The target is the phosphocarrier protein HPr from a Spirochaetota bacterium, and the binder is a nanobody; both are numbered straight along the chains shown.

Target sequence: MKIELTVINKSGLHAKPASLIVETASRFKNTKINIIKNSSTINAKSILGILSLEANQGTSLVFEANGREENEALQALKNLFDLHFGELPGGKP

Starting nanobody: QVQLQESGGGLVQAGGSLRLSCAASGNISSTSGRGWYRQAPGKEREFVAAIYLFDLTDYADSVKGRFTISRDNAKNTVYLQMNSLKPEDTAVYYCASNRYKYWGQGTQVTVSS

Modelled complex:
Amino acid sequence: MKIELTVINKSGLHAKPASLIVETASRFKNTKINIIKNSSTINAKSILGILSLEANQGTSLVFEANGREENEALQALKNLFDLHFGELPGGKP
Amino acid sequence: QVQLQESGGGLVQAGGSLRLSCAASGNISSTSGRGWYRQAPGKEREFVAAIYLFDLTDYADSVKGRFTISRDNAKNTVYLQMNSLKPEDTAVYYCASNRYKYWGQGTQVTVSS
């Protein structure tokens, strides 16, 4: 099962967003979760893997989940992206 | 019109506690992430705390250990328990959801020394 998520936050997938992704993905022990950027595939449960993507603002990523919890995993990951990992969009109210 | 409603602000002495509520209308899913932000006079709005699916939480360094974010999905409401309040916590507190499409009107928190 696959979903496409775009990095909207200005800082990109630096240490804080990467740790949120790992913490979320690691919750789903019966599901394999990968991140695909272009032709590269990395394990969403690996913080070093996520940081190696060098995913900046505007980057589109494909999250692939295969397992018992695949739907729940993708929804939880989408939830992080929908709030831009807590980063304000740079505008006032 | 209003999709998020903050409440629970007020005046407290330093060291005191307050609990803020962020109630959402039916148009906002109870499974959406919600964040708390604050803005002091003359300053930019800043991140305070967020809650995501499966109760994953995140806090600004300045509030870790003092503030706790939680939610009640049945009431579609997110809470911010604020303990050990300091004068520096004085601000209008805002709740946001859905890629910052929805914001509340804010609730004033004033911490006197």

Every structure and every verdict on binding below comes from a computer model's view of the interface, not from a measurement.

## Trial 1: Tyr52 and Leu56

How would you rate p.Tyr52Trp + p.Leu56Pro, two substitutions in the binder's CDR2 loop, for affinity: positive, negative or null?

Negative, most likely, and by a large margin; the starting design stays the best. There, the binder's Tyr52 lies against the target's Asn79, Leu80 and Leu83 and hydrogen-bonds to the backbone of Gly86, while Leu56 covers Leu20 and Glu23. The mutant has no reliable predicted placement, so its new contacts can't be read. Proline stiffens a backbone, which may contribute, but the pair can't be separated.

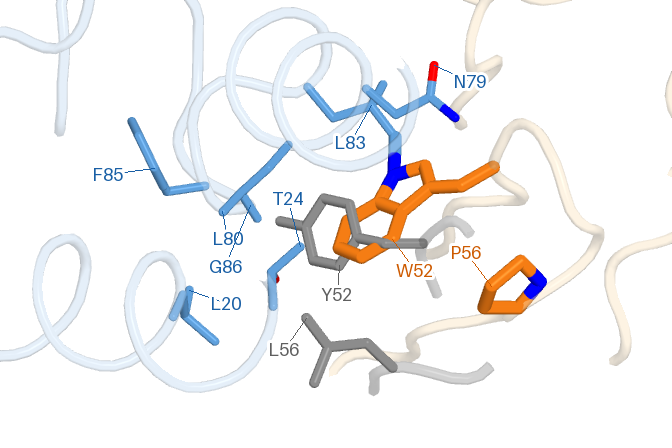
Close-up of p.Tyr52Trp + p.Leu56Pro, with old side chains gray, new ones orange and the target's Leu20, Thr24, Asn79, Leu80, Leu83, Phe85 and Gly86 blue. In every panel, a dashed line is a polar contact in that particular model; the discussion ignores those that don't recur across predictions.

## Trial 2: Tyr52 and Asp58

Is the p.Tyr52Leu + p.Asp58Arg mutant, again changed in CDR2, worth pursuing for binding?

No, it is predicted to bind far worse, and the best design so far is unchanged. Leucine cannot supply the side-chain hydrogen bond that Tyr52 makes to the target's Gly86 backbone. Asp58 forms a salt bridge with the target's Lys16; arginine puts positive charge where negative charge was useful. That is a plausible reason for the loss, though the model again offers no dependable pose to confirm it.

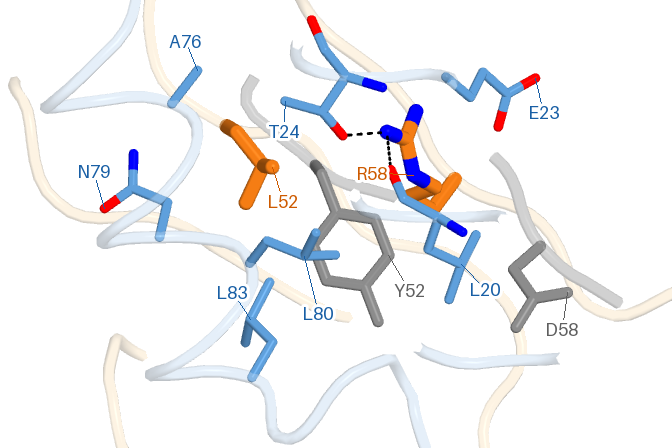
Close-up of p.Tyr52Leu + p.Asp58Arg beside the target's Leu20, Glu23, Thr24, Ala76, Asn79, Leu80 and Leu83.

## Trial 3: Gly35 and Tyr100

Is p.Gly35Arg + p.Tyr100His, one substitution in CDR1 and one in CDR3, harmful or helpful to the complex with the target?

Harmful, by prediction, and strongly so; the starting design remains the best. Gly35 only grazes the target's Leu83, but Tyr100 is a major contact. It rests on Leu83, His84, Glu87, Leu88 and Pro89, and hydrogen-bonds to the backbone of Leu83, Gly86 and Glu87. Histidine has a smaller ring, and arginine brings bulk and charge to a glycine position. Either could hurt, but without a trustworthy pose the blame can't be assigned.

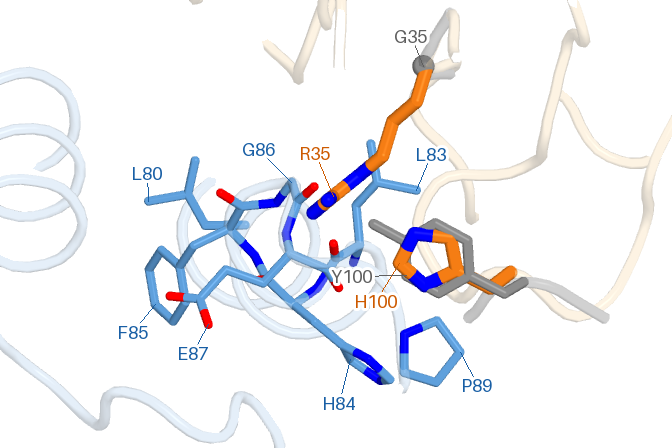
Close-up of p.Gly35Arg + p.Tyr100His laid onto the earlier design's pose, with the target's Leu80, Leu83, His84, Phe85, Gly86, Glu87 and Pro89.

## Trial 4: Gly33 and Leu53

Rate p.Gly33Asn + p.Leu53Ala, in CDR1 and CDR2, as positive, negative or null for affinity.

Negative, most likely; the mutant ranks worse, and the best design so far stays put. Asn33 does gain something: contact with the target's Asn79 and Leu83, plus a hydrogen bond to the backbone of Asn79. But Leu53 had covered Gln75, Ala76 and Asn79, and Ala53 keeps no lasting contact. Alanine's short side chain probably leaves that surface uncovered. Nearby, the binder's Tyr37 also loses its hydrogen bond to Gly86.

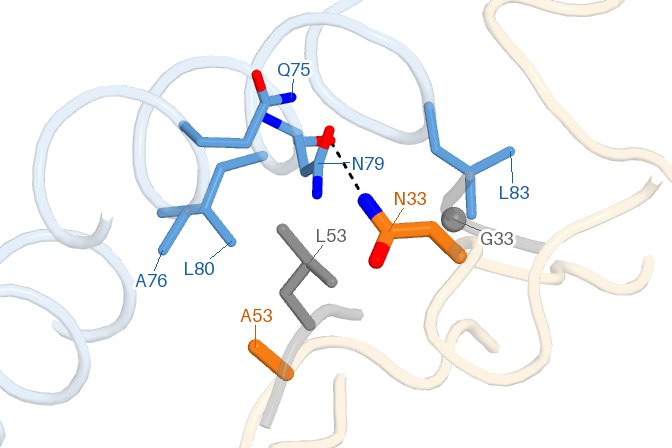
Close-up of p.Gly33Asn + p.Leu53Ala near the target's Gln75, Ala76, Asn79, Leu80 and Leu83.

## Trial 5: Gly33 and Ser97

Is the p.Gly33Ala + p.Ser97Asp mutant, changed in CDR1 and CDR3, worth pursuing for binding?

Not for binding; the prediction is about the same, so the substitutions are not carried forward. Ala33 settles against the target's Leu83, which Gly33 only brushes. Position 97 stays at the edge of contact with Leu83 either way. These are small changes at the interface, consistent with a small effect.

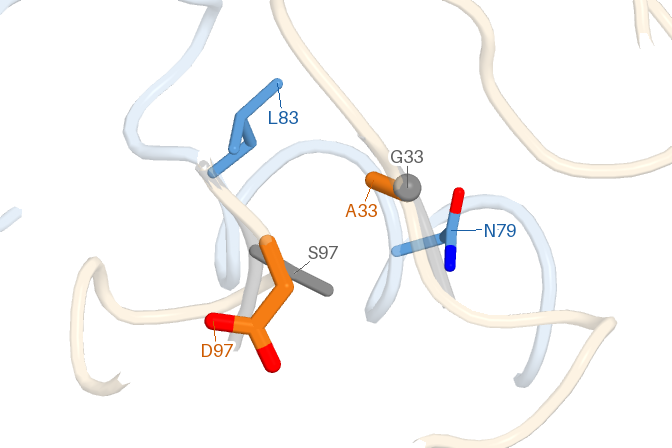
Close-up of p.Gly33Ala + p.Ser97Asp with the target's Asn79 and Leu83.

## Trial 6: Asp55 and Tyr100

Is p.Asp55Gly + p.Tyr100Phe, in CDR2 and CDR3, harmful or helpful to the complex?

Helpful, according to the model: the mutant ranks better and becomes the best design so far. Phe100 gives up all three of Tyr100's hydrogen bonds to the target's backbone yet still covers Leu83, His84, Glu87, Leu88 and Pro89. The likely inference is that the ring's contacts matter more here than the polar hydroxyl. Position 55 has no steady contact before or after, so the contacts show no role for Gly55, though a contribution can't be excluded.

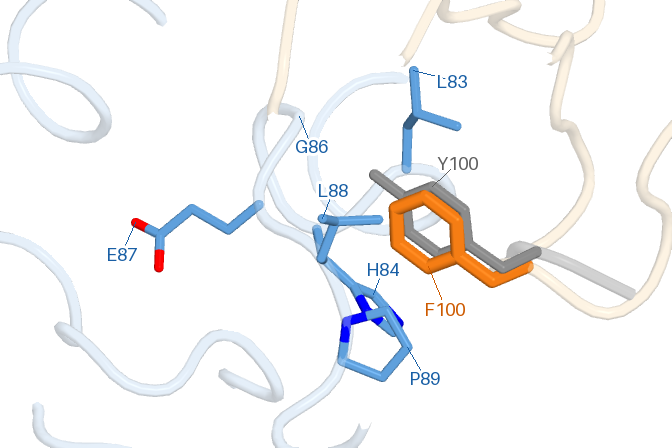
Close-up of p.Tyr100Phe against the target's Leu83, His84, Gly86, Glu87, Leu88 and Pro89.

## Trial 7: Ser32 and Phe100

With Phe100 now in place, how would you rate p.Ser32Asn + p.Phe100Tyr, in CDR1 and CDR3: positive, negative or null?

Negative, most likely, and the predicted drop is large; Phe100 stays. Tyrosine recovers hydrogen bonds to the backbone of the target's Leu83 and Glu87, but loses its cover of Glu87 and Leu88. Again, extra polar bonds don't appear to compensate for a poorer nonpolar fit. Asn32 touches Asn79 as lightly as Ser32 did. The binder's Glu44 also loses a salt bridge with Lys92, so Tyr100 may not be the whole story.

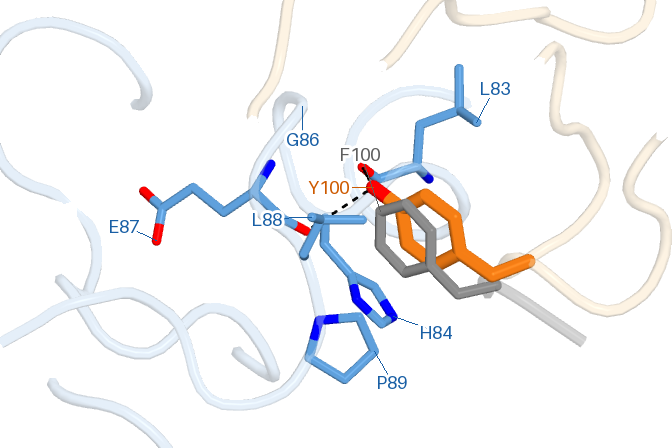
Close-up of p.Phe100Tyr with the target's Leu83, His84, Gly86, Glu87, Leu88 and Pro89.

## Trial 8: Arg34 and Asp58

Is the p.Arg34Lys + p.Asp58Arg mutant, changed in CDR1 and CDR2, worth pursuing for binding?

No, it is predicted to bind far worse, and the best design so far is kept. Asp58 touches the target's Lys16 and Leu20 and pairs its negative charge with Lys16. Arg58 retains only the contact with Leu20. Two positive charges repel, a likely reason for losing Lys16. Position 34 keeps its slight contact with Leu83 in both versions.

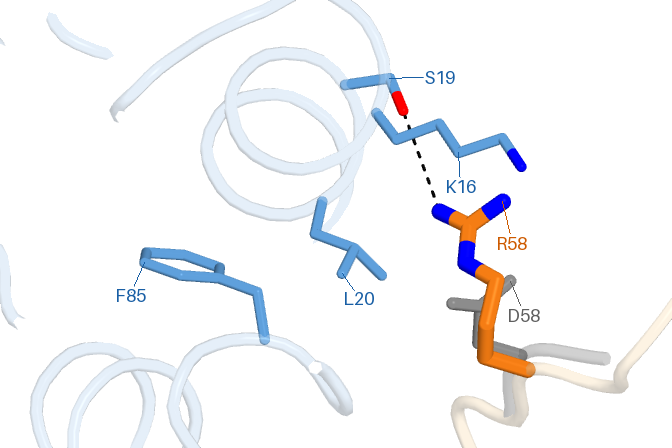
Close-up of p.Asp58Arg with the target's Lys16, Ser19, Leu20 and Phe85.

## Trial 9: Gly33 and Arg99

Is p.Gly33Leu + p.Arg99Asn, in CDR1 and CDR3, harmful or helpful to the complex?

Harmful, by a large predicted margin, so neither substitution is kept. The contacts alone don't make this obvious. Leu33 gains broad contact with the target's Asn79, Asp82 and Leu83. Asn99 loses Arg99's salt bridge with Asp82 but keeps the backbone hydrogen bond there and adds one to His84. Elsewhere, Thr31 loses its backbone bond to Asn79. Leucine's bulk at a glycine position may shift the loop, but that is only an inference.

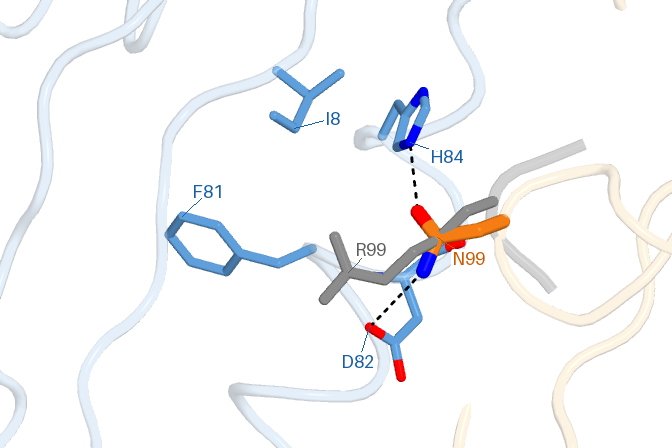
Close-up of p.Arg99Asn with the target's Ile8, Phe81, Asp82 and His84.

## Trial 10: Tyr52 and Asp58

How would you rate p.Tyr52Asp + p.Asp58Gln, both in CDR2, for affinity: positive, negative or null?

Negative, most likely, and strongly; the best design so far stands. Tyr52 meets the target's Asn79, Leu80 and Leu83, where a short, charged aspartate is a poor match for the leucines. Glutamine at 58 is neutral, so it cannot replace the salt bridge to Lys16. Both are reasonable explanations, but the mutant's position on the target is too uncertain to choose between them.

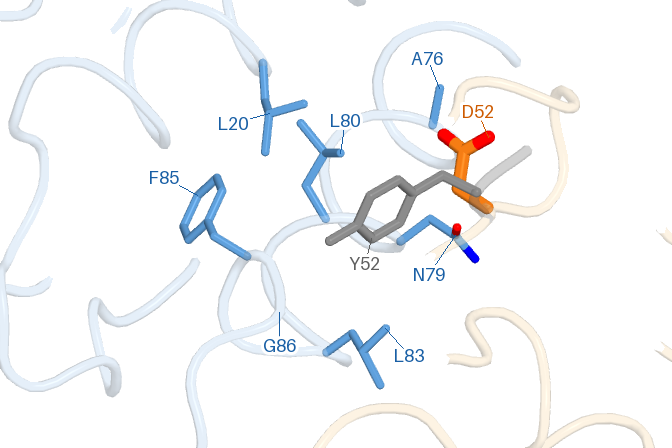
Close-up of p.Tyr52Asp laid onto the earlier design's pose, with the target's Leu20, Ala76, Asn79, Leu80, Leu83, Phe85 and Gly86.

## Trial 11: Leu56 and Phe100

Is the p.Leu56Phe + p.Phe100Tyr mutant, changed in CDR2 and CDR3, worth pursuing for binding?

No, the model expects far worse binding, and nothing is carried forward. Leu56 sits on the target's Leu20 and Glu23, and phenylalanine may be too large for that spot. Tyr100 returns in another losing pair, as in Trial 7. No dependable pose emerges, so the two effects remain tangled.

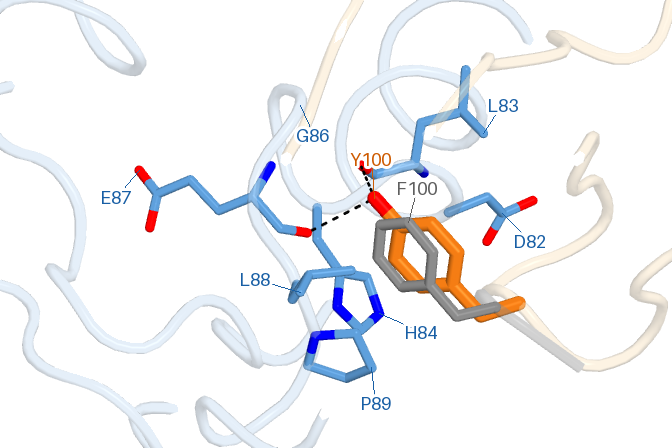
Close-up of p.Phe100Tyr with the target's Asp82, Leu83, His84, Gly86, Glu87, Leu88 and Pro89.

## Trial 12: Gly33 and Phe54

Is p.Gly33Ala + p.Phe54Tyr, in CDR1 and CDR2, harmful or helpful to the complex?

Helpful, by prediction: this mutant ranks better and becomes the best design so far. Tyr54 keeps Phe54's contacts with the target's Arg27, Phe28 and Ala76, loses Glu72, and gains a hydrogen bond from its backbone to Arg27. Ala33 now touches Asp82 and Leu83, with a backbone hydrogen bond to Asp82. A small side chain at 33 and an aromatic one at 54 seem to suit this surface, but the credit is shared.

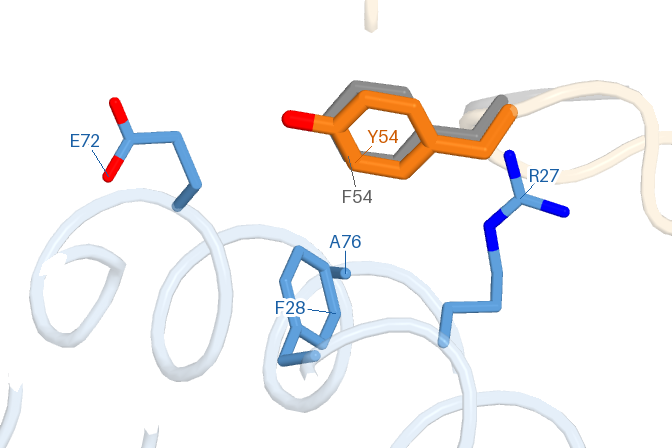
Close-up of p.Phe54Tyr with the target's Arg27, Phe28, Glu72 and Ala76.

## Trial 13: Arg99 and Lys101

With Ala33 and Tyr54 carried forward, how would you rate p.Arg99Ser + p.Lys101Arg, both in CDR3: positive, negative or null?

Positive, most likely; the mutant ranks better and is the new best design so far. Ser99 keeps the backbone-to-backbone hydrogen bond with the target's Asp82, and its side chain adds bonds to the Asp82 backbone and to His84. A small polar residue plausibly suits this spot. Yet Asn99 also bonded to His84 in a losing pair, so polarity alone is no guarantee. Position 101 makes no steady contact before or after.

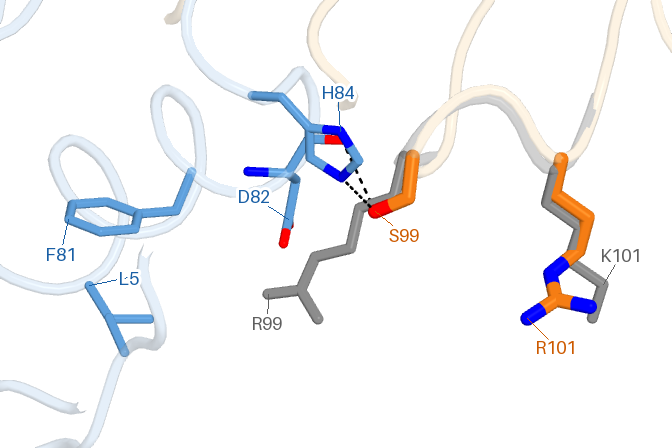
Close-up of p.Arg99Ser + p.Lys101Arg with the target's Leu5, Phe81, Asp82 and His84.

## Trial 14: Tyr52 and Leu56

Is the p.Tyr52Leu + p.Leu56Phe mutant, with both changes in CDR2, worth pursuing for binding?

No, it is predicted to bind far worse, and the best design so far holds. Tyr52 now lies on the target's Leu20, Leu80 and Leu83 while bonding to the Gly86 backbone. Leucine is nonpolar enough for the first job but cannot do the second. Leu56 covers Leu20 and Glu23 as before. The mutant's pose is unreliable, so the cause stays open.

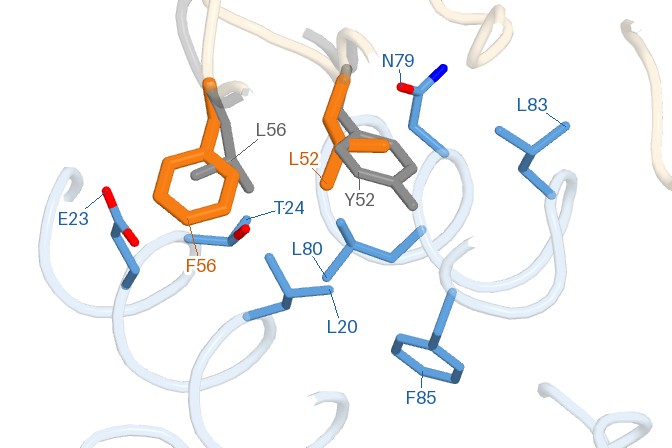
Close-up of p.Tyr52Leu + p.Leu56Phe laid onto the earlier design's pose, with the target's Leu20, Glu23, Thr24, Asn79, Leu80, Leu83 and Phe85.

## Trial 15: Leu53 and Asp58

Is p.Leu53Asn + p.Asp58Tyr, again in CDR2, harmful or helpful to the complex?

Harmful, and greatly so in the model; both original residues stay. Asn53 keeps its backbone bond to the target's Asn79 but loses contact with Gln75. Tyr58 still touches Lys16 and Leu20, but without the salt bridge. Losing that charge pairing is a likely contributor. Ser99 also loses its contacts with His84, so the damage extends beyond the substituted positions.

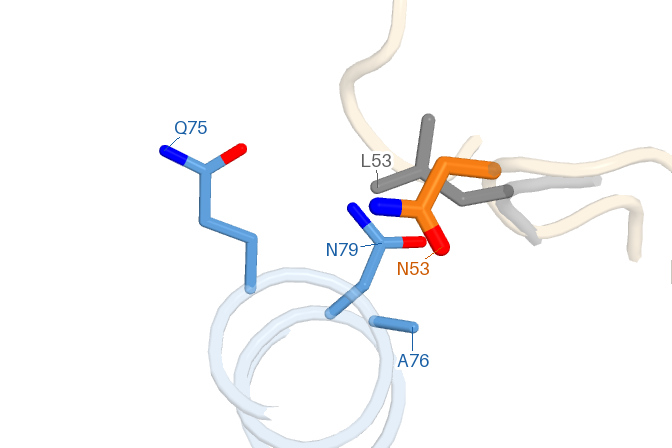
Close-up of p.Leu53Asn with the target's Gln75, Ala76 and Asn79.

## Trial 16: Tyr54 and Ser99

How would you rate p.Tyr54Glu + p.Ser99Trp, in CDR2 and CDR3, for affinity: positive, negative or null?

Negative, most likely, with a large predicted loss; Tyr54 and Ser99 are retained. Glutamate lacks the aromatic ring that Tyr54 lays against the target's Arg27, Phe28 and Ala76. Tryptophan is far bulkier than Ser99, which bonds to Asp82 and His84. Either mismatch could matter, but the mutant has no settled pose to tell them apart.

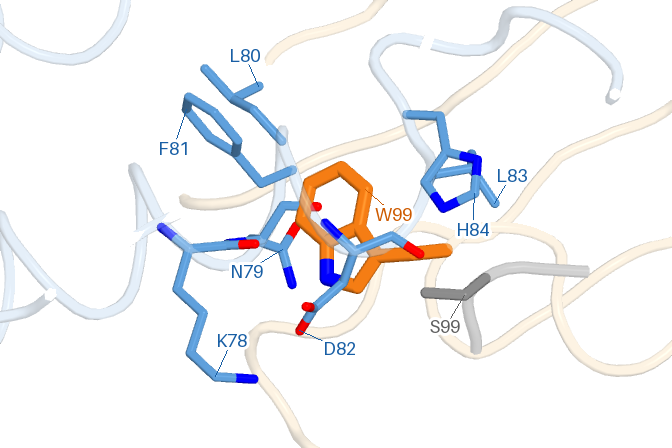
Close-up of p.Ser99Trp laid onto the earlier design's pose, with the target's Lys78, Asn79, Leu80, Phe81, Asp82, Leu83 and His84.

## Trial 17: Leu53 and Leu56

Is the p.Leu53Phe + p.Leu56Asn mutant, changed twice in CDR2, worth pursuing for binding?

No, much worse binding is predicted, and the best design so far remains. Phe53 keeps Ala76 and Asn79 but loses Gln75. Asn56 gains a hydrogen bond to the target's Thr24 and keeps Glu23, yet drops Leu20. Swapping a nonpolar side chain for a polar one beside a leucine is a plausible cost, though Phe53 may share it.

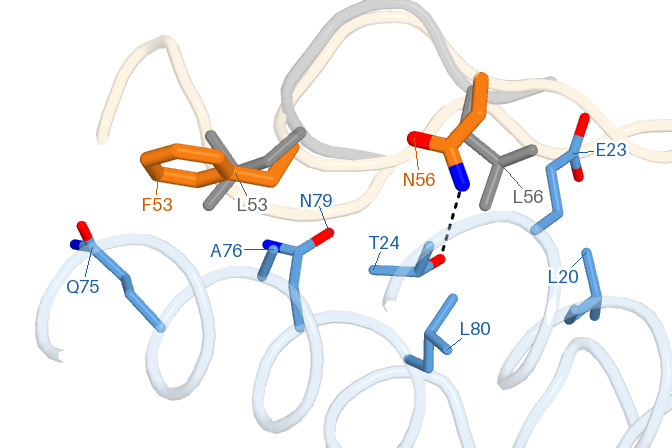
Close-up of p.Leu53Phe + p.Leu56Asn with the target's Leu20, Glu23, Thr24, Gln75, Ala76, Asn79 and Leu80.

## Trial 18: Leu53 and Ala96

Is p.Leu53Val + p.Ala96Lys, in CDR2 and CDR3, harmful or helpful to the complex?

Harmful, by a large predicted margin; neither substitution is kept. Val53 loses contact with the target's Gln75 and the backbone bond to Asn79. Lys96 moves more firmly onto Leu83, while the binder's Phe100 loses Leu83, Glu87 and Leu88. The longer, charged lysine may disturb Phe100, but the pairing leaves this uncertain.

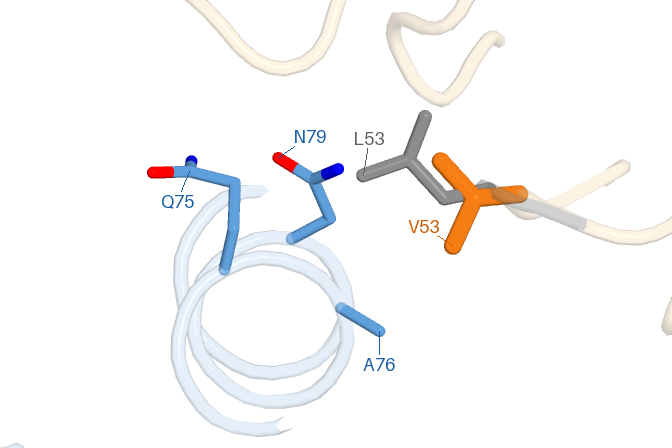
Close-up of p.Leu53Val with the target's Gln75, Ala76 and Asn79.

## Trial 19: Ala33 and Tyr54

How would you rate p.Ala33Gly + p.Tyr54Phe, in CDR1 and CDR2: positive, negative or null for affinity?

Negative, most likely; the mutant ranks worse, and Ala33 and Tyr54 stay. Gly33 only skims the target's Asn79 and Leu83, which Ala33 covers properly. Phe54 keeps Arg27, Phe28 and Ala76 but loses the backbone bond to Arg27. This reverses the pair from Trial 12 and supports keeping them together, without showing which matters more.

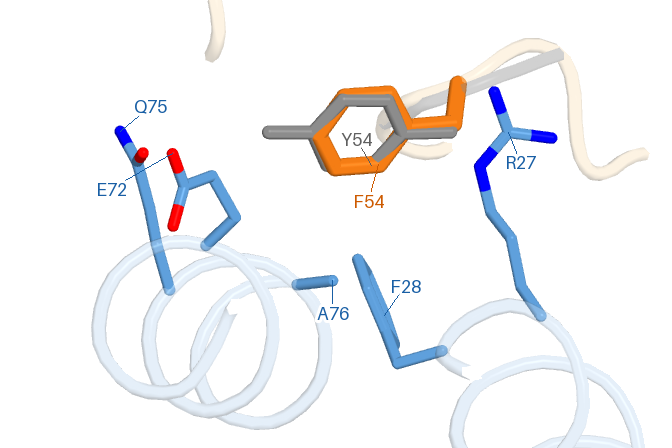
Close-up of p.Tyr54Phe with the target's Arg27, Phe28, Glu72, Gln75 and Ala76.

## The overall best

The best design is the Trial 13 mutant, predicted to bind far better than the start. It carries p.Gly33Ala + p.Phe54Tyr + p.Asp55Gly + p.Arg99Ser + p.Tyr100Phe + p.Lys101Arg.

Final nanobody: QVQLQESGGGLVQAGGSLRLSCAASGNISSTSARGWYRQAPGKEREFVAAIYLYGLTDYADSVKGRFTISRDNAKNTVYLQMNSLKPEDTAVYYCASNSFRYWGQGTQVTVSS

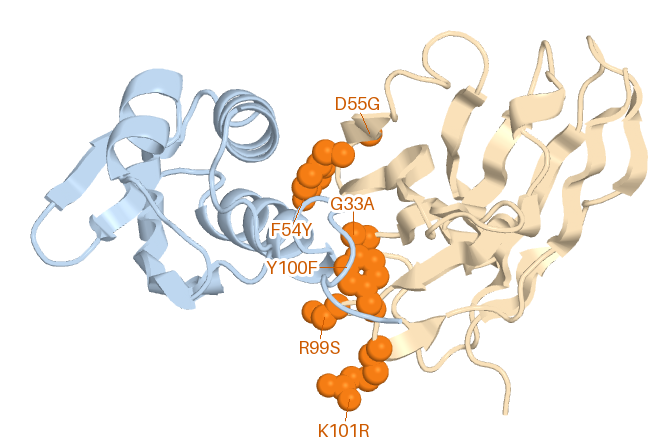
The whole final complex, with the target pale blue, the binder pale orange and the side chains that differ from the start as orange spheres.

## What this target wants from a binder

The predictions favor a largely nonpolar interface with a few well-placed polar contacts. At 100, they favor phenylalanine against Leu83, His84, Glu87, Leu88 and Pro89; tyrosine and histidine fare poorly in the pairs tried. At 52, keep tyrosine, which covers leucines and bonds to the Gly86 backbone. Leucine is favored at 53, over Gln75, Ala76 and Asn79, and at 56, over Leu20 and Glu23.

At 58, keep aspartate for its salt bridge with Lys16: arginine, glutamine and tyrosine all appear in losing pairs. At 54, use an aromatic residue, with tyrosine preferred alongside Ala33. At 33, stay small; alanine does well, while asparagine and leucine appear only in losing pairs. At 99, serine looks suitable near Asp82 and His84, and tryptophan looks risky.

Avoid positive charge facing Lys16, and don't trade nonpolar cover for an extra hydrogen bond without good reason. Because every trial changes two residues, these are preferences for combinations, not proven effects of single positions.